The target is the NinB protein from an unclassified Vibrio.

Target sequence: MSGHPHQIPSYMPEQRTYPHGQDSNRPQMSRKERAAIQIKAITNAATQIELGETKDEIPTLTFEQTCIKVVLGKRQGDWNKKIIFQLSPDTELQQLIDFLTHRIHENELCFKYHGKDNNKSMRLTKNEDGSVMLGLSEGQKRHNGVLQPTKVSQLLILAYKAYGGRFNLSMVDTISVLNKSPISEKPKK

Starting binder sequence: SSESSFSMGNLLSAESQEEARAQFAKYSPAERRKFRAVLRRWAAEFGMSVKEAFPSLEALFQED

Every structure and every effect on binding described here is predicted by computation, not measured.

## Round 1: L12I, F46M and S56N

What happens when the binder takes L12I in helix 1, F46M in helix 3 and S56N in helix 4? Together they are predicted to be beneficial, and this design becomes the parent, the one that further substitutions build on.

I12 keeps leucine's packing against the target's N44, M133 and V146, but loses a backbone hydrogen bond to N44. F46 lay across a broad stretch of target strands. The slimmer M46 touches only R123 and G135 there, while keeping the backbone hydrogen bond to R142. Position 56 makes no lasting contact either way.

Elsewhere, binder E15, E45 and M48 settle against the target's R75, R123 and N144 respectively, and binder G9 loses its bond to S131. The fit may have shifted, but no single substitution can take the credit.

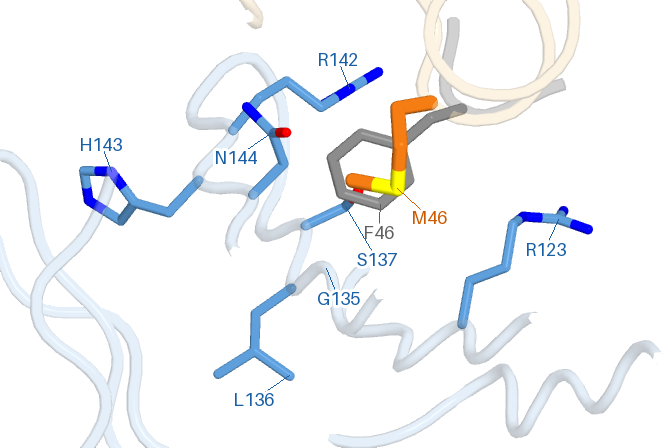
F46M near target R123, G135, R142 and N144, with the old side chain gray, the new one orange and target residues blue. Dashes in these pictures mark polar contacts in a single prediction; a bond that most other predictions lack is treated as absent in the text.

## Round 2: E15S

Does it matter if a glutamate in a binder loop shrinks to serine? E15S is predicted to be neutral, so the parent stays. Both side chains rest against the target's R75, which suggests that this contact needs neither length nor negative charge.

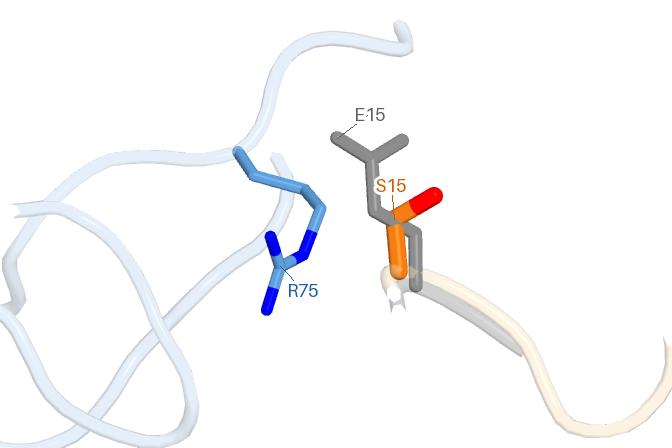
E15S beside target R75.

## Round 3: N10H, S13Q and K34A

How do N10H and S13Q in helix 1 fare alongside K34A in helix 3? They bring a large predicted loss and are discarded.

In the parent, N10 hydrogen-bonds to the target's Q148, S13 sits against T43, and K34 forms a salt bridge with E128. Alanine cannot make that bridge, and the larger histidine and glutamine could crowd their neighbors. The variant has no reliable placement on the target, so these remain possibilities.

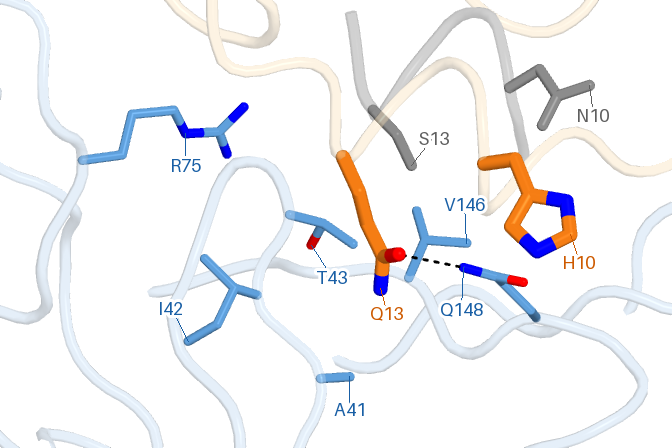
S13Q and N10H, with target T43, R75, V146 and Q148.

## Round 4: I12Y

What does an aromatic ring do at binder position 12? I12Y is predicted to bind far worse, and isoleucine stays.

Tyrosine keeps the contacts with the target's N44, M133 and V146, reaches T43 and G145, and restores the backbone bond to N44. Its neighbors shift, though: binder M8 now leans on the target's D129, G9 loses its bond to that residue, and S13 leaves T43. The ring probably displaces helix 1, so touching more of the target need not mean fitting it better.

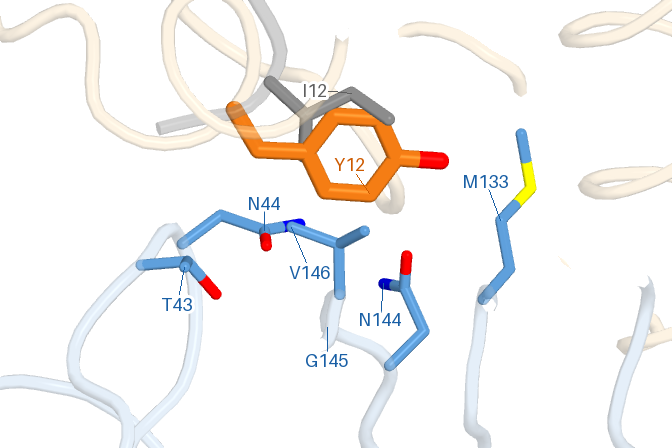
I12Y among target T43, N44, M133, G145 and V146.

## Round 5: W42I

Can isoleucine stand in for the tryptophan in helix 3? W42I is predicted to be strongly deleterious and is dropped.

W42 spreads over the target's R123 to T125 and M133 to G135, and both touches and hydrogen-bonds to N144. With isoleucine, no convincing complex emerges. A flat ring seems well suited to these strands, where the missing side chain of G135 leaves room. Isoleucine covers much less surface and has no side-chain hydrogen bond donor.

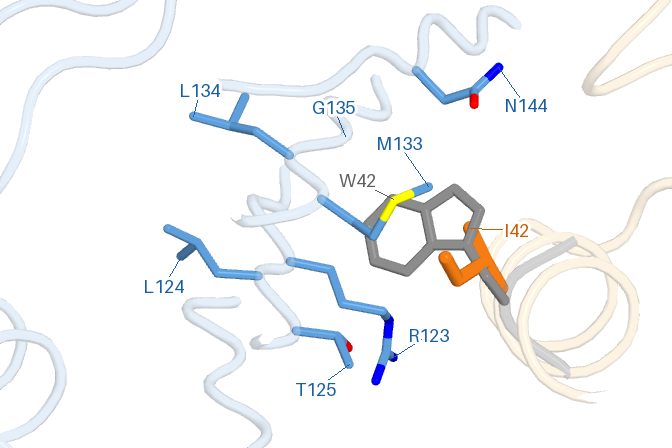
W42I laid onto the parent's pose, with target R123, T125, M133, G135 and N144.

## Round 6: S13V, E15Q and E45D

What comes of combining S13V, E15Q and, in helix 3, E45D? The result is a predicted loss, and the parent is unchanged.

V13 still meets the target's T43, Q15 meets R75, and D45 meets R123. What is new is that the shorter D45 holds its negative charge near the target's E108. Repulsion is a plausible cause, though the other substitutions may contribute.

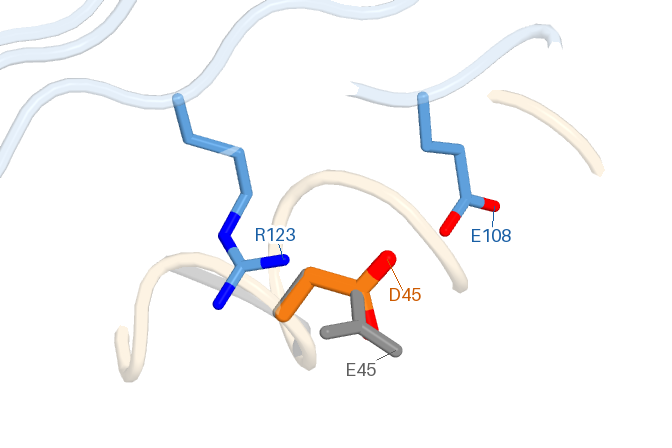
E45D beside target E108 and R123.

## Round 7: I12W

How does tryptophan do at binder position 12? I12W is predicted to bind much worse, so it is set aside.

Isoleucine nestles against the target's N44, M133 and V146, whereas the tryptophan variant cannot be placed with confidence. Taken with tyrosine, this suggests that the site has too little room for a large ring.

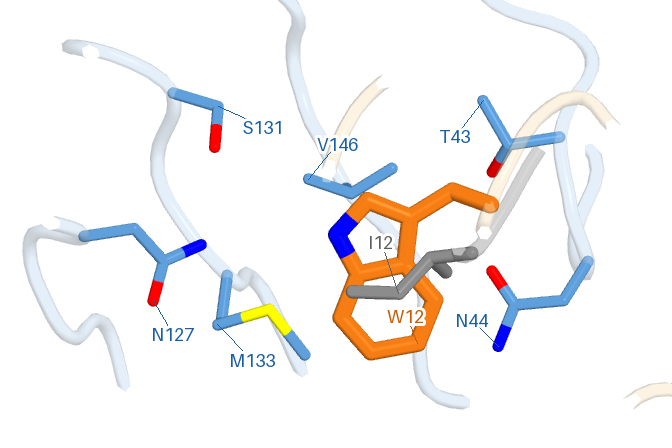
I12W laid onto the parent's pose, near target T43, N44, M133 and V146.

## Round 8: M48Q

What if the methionine in the loop after helix 3 becomes glutamine? M48Q gives a predicted gain and joins the parent.

M48 lay against the target's R142 and N144. Glutamine has a similar reach and keeps the R142 contact, while its amide hydrogen-bonds to N144. Offering this polar residue a polar partner probably helps.

The surroundings adjust too. Binder L39, M46 and F54 pick up packing against the target's M133, R142 and N144 respectively. Binder W42 stops packing against N144, and A53 gives up backbone bonds to the target's N44 and N144.

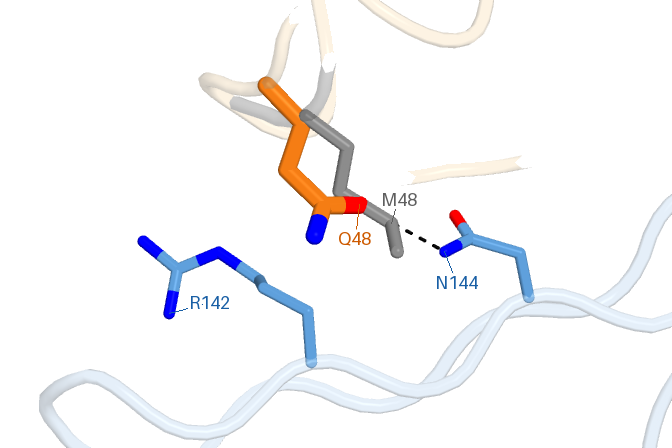
M48Q with target R142 and N144.

## Round 9: L39I

Does swapping leucine for its isomer in helix 3 make a difference? L39I is predicted to be beneficial and is carried forward.

L39 rested against the target's M133, which I39 only grazes, so the contacts do not explain the gain. The different branching might suit the binder's own packing.

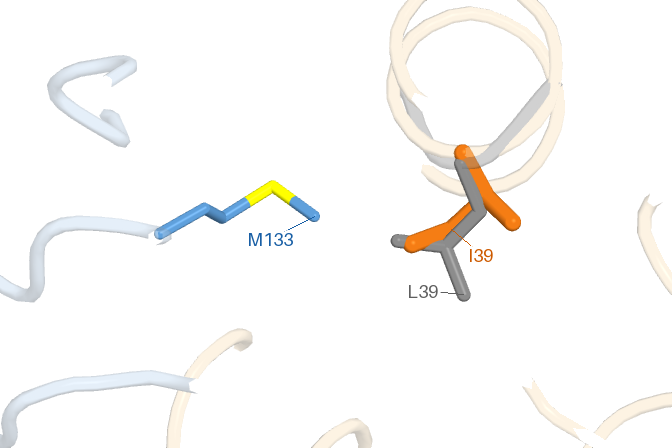
L39I near target M133.

## Round 10: M8L, K34E and A59D

What is the effect of M8L in helix 1, K34E in helix 3 and A59D in helix 4? This combination is predicted to be highly deleterious and goes no further.

The parent's M8 touches the target's N127 and bonds to D129 through its backbone, while A59 has no steady partner. K34E turns the salt bridge with the target's E128 into a potential repulsion. That is a natural suspect, but the variant's position is uncertain and no substitution is isolated.

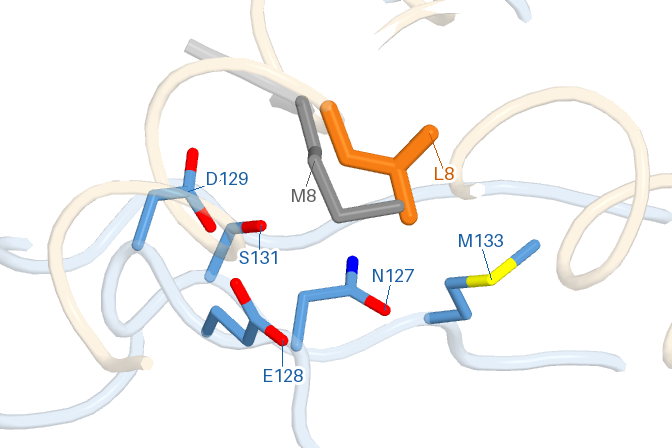
M8L laid onto the parent's pose, with target N127, E128, D129 and M133.

## Round 11: I12E

How does a charge fare at binder position 12? A large predicted loss follows from I12E, so the parent keeps isoleucine.

I12 now sits against the target's M133 and V146, both hydrophobic, and the glutamate variant finds no dependable fit. Moving a carboxylate out of water and onto that surface is probably costly. Both size and chemistry appear to matter here.

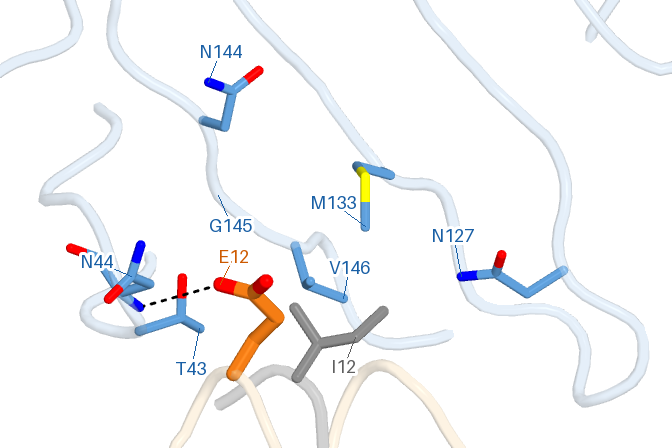
I12E near target N44, N127, M133 and V146.

## Round 12: E15D

What about a shorter acid at binder position 15? E15D is predicted to leave binding about the same and is not adopted.

In the current parent, E15 forms a salt bridge with the target's R75 as well as lying against it. Aspartate does both too, perhaps because the loop and the long arginine can absorb the difference in reach.

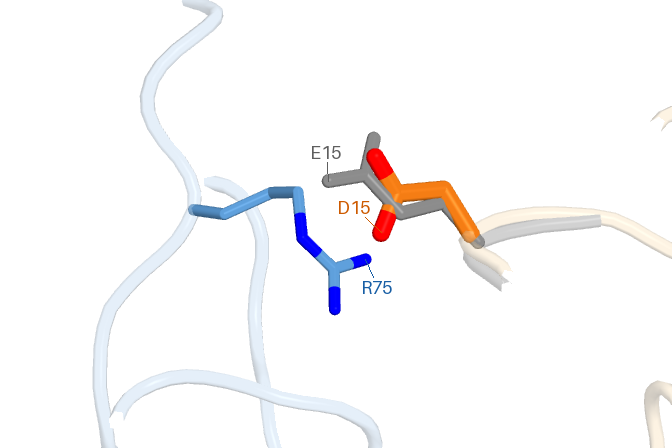
E15D beside target R75.

## Round 13: G9I, E15K and M46G

How does the binder respond to G9I, E15K and M46G together? It is predicted to bind far worse, and none is kept.

No trustworthy arrangement emerges, and each substitution could be responsible. Isoleucine adds bulk where G9 brings its backbone up to the target's D129. K15 would face the target's R75 with a like charge. G46 removes the side chain that covered R123, G135 and R142, and glycine also tends to loosen helices.

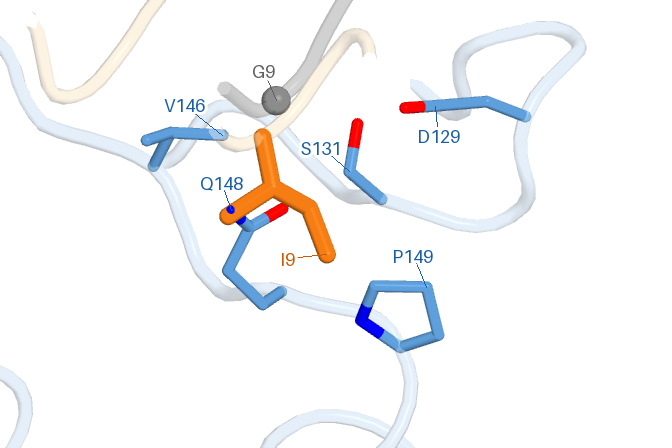
G9I laid onto the parent's pose, with target D129, S131, V146 and Q148.

## Round 14: F54I

Can isoleucine replace the phenylalanine in the loop before helix 4? The predicted loss from F54I is large, and F54 remains.

The ring lay against the target's M133 and N144. Isoleucine reaches neither and merely brushes N44. Binder I12 and W42 gain packing against N44 and N144 respectively, but W42 leaves the target's L124, M46 stops packing against R142, and E15 loses its salt bridge to R75. The ring seems to support the wider interface as well as making its own contacts.

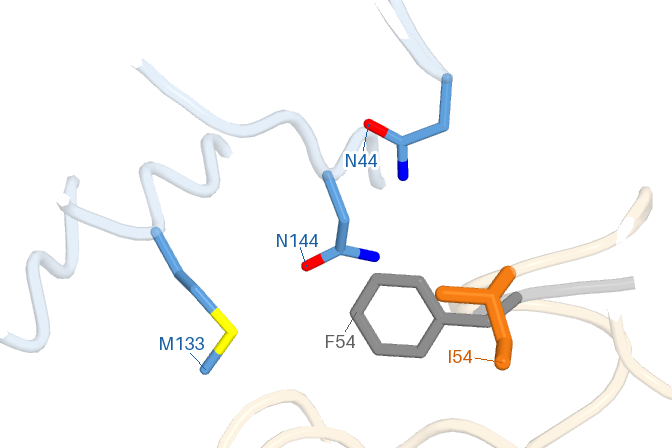
F54I with target N44, M133 and N144.

## Round 15: F6Y, S13T and R41F

Where do F6Y, S13T and R41F take the design? They are predicted to be strongly deleterious as a group, so the parent stands.

F6, in the loop before helix 1, only skims the target's D129, and S13 rests on T43. R41, in helix 3, lies against the target's E108 and forms a salt bridge that phenylalanine cannot replace. Losing it may matter, but without a credible model of this complex the cause stays open.

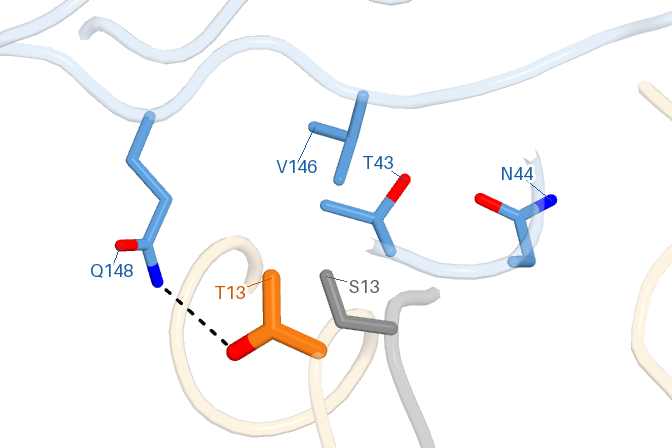
S13T near target T43, N44, V146 and Q148.

## The resulting design

The best design carries L12I, L39I, F46M, M48Q and S56N. It is predicted to bind far better than the starting binder, and its interface is modelled with confidence.

Final binder sequence: SSESSFSMGNLISAESQEEARAQFAKYSPAERRKFRAVIRRWAAEMGQSVKEAFPNLEALFQED

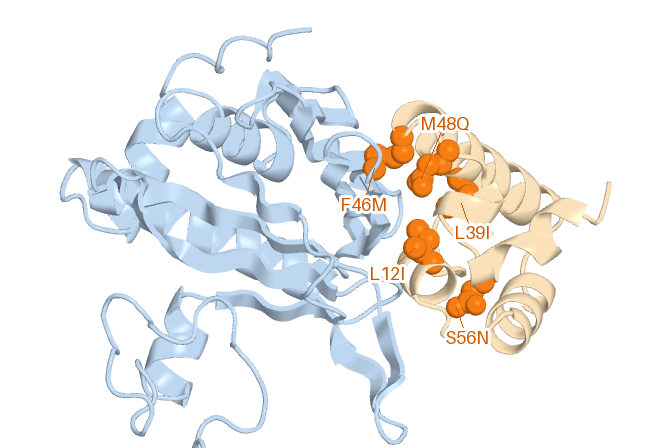
The whole final complex, with the target pale blue, the binder pale orange and side chains that differ from the start as orange spheres.

## What NinB wants from a binder

The predictions favor a hydrophobic center with well-matched shapes. Binder W42 covers the target's strands around T125 and G135, and F54 meets M133 and N144. Both positions appear to need a ring, since isoleucine fares badly at each. Position 12, against the target's M133 and V146, favors a medium aliphatic side chain, so avoid large rings or an acid there.

Nearby, the predictions prefer glutamine to methionine at binder position 48, where it hydrogen-bonds to the target's N144, and isoleucine to leucine at 39. Methionine fits at 46, although it was never tested alone.

Around this center, binder K34, R41 and E45 pair with the target's E128, E108 and R123, while the backbone of M8 and G9 bonds to D129. These residues, like N10 and S13, were only changed in combination, so keeping them is a cautious choice, as is avoiding like charges across the interface. Position 15 looks more forgiving, with serine and aspartate each predicted to do about as well as glutamate.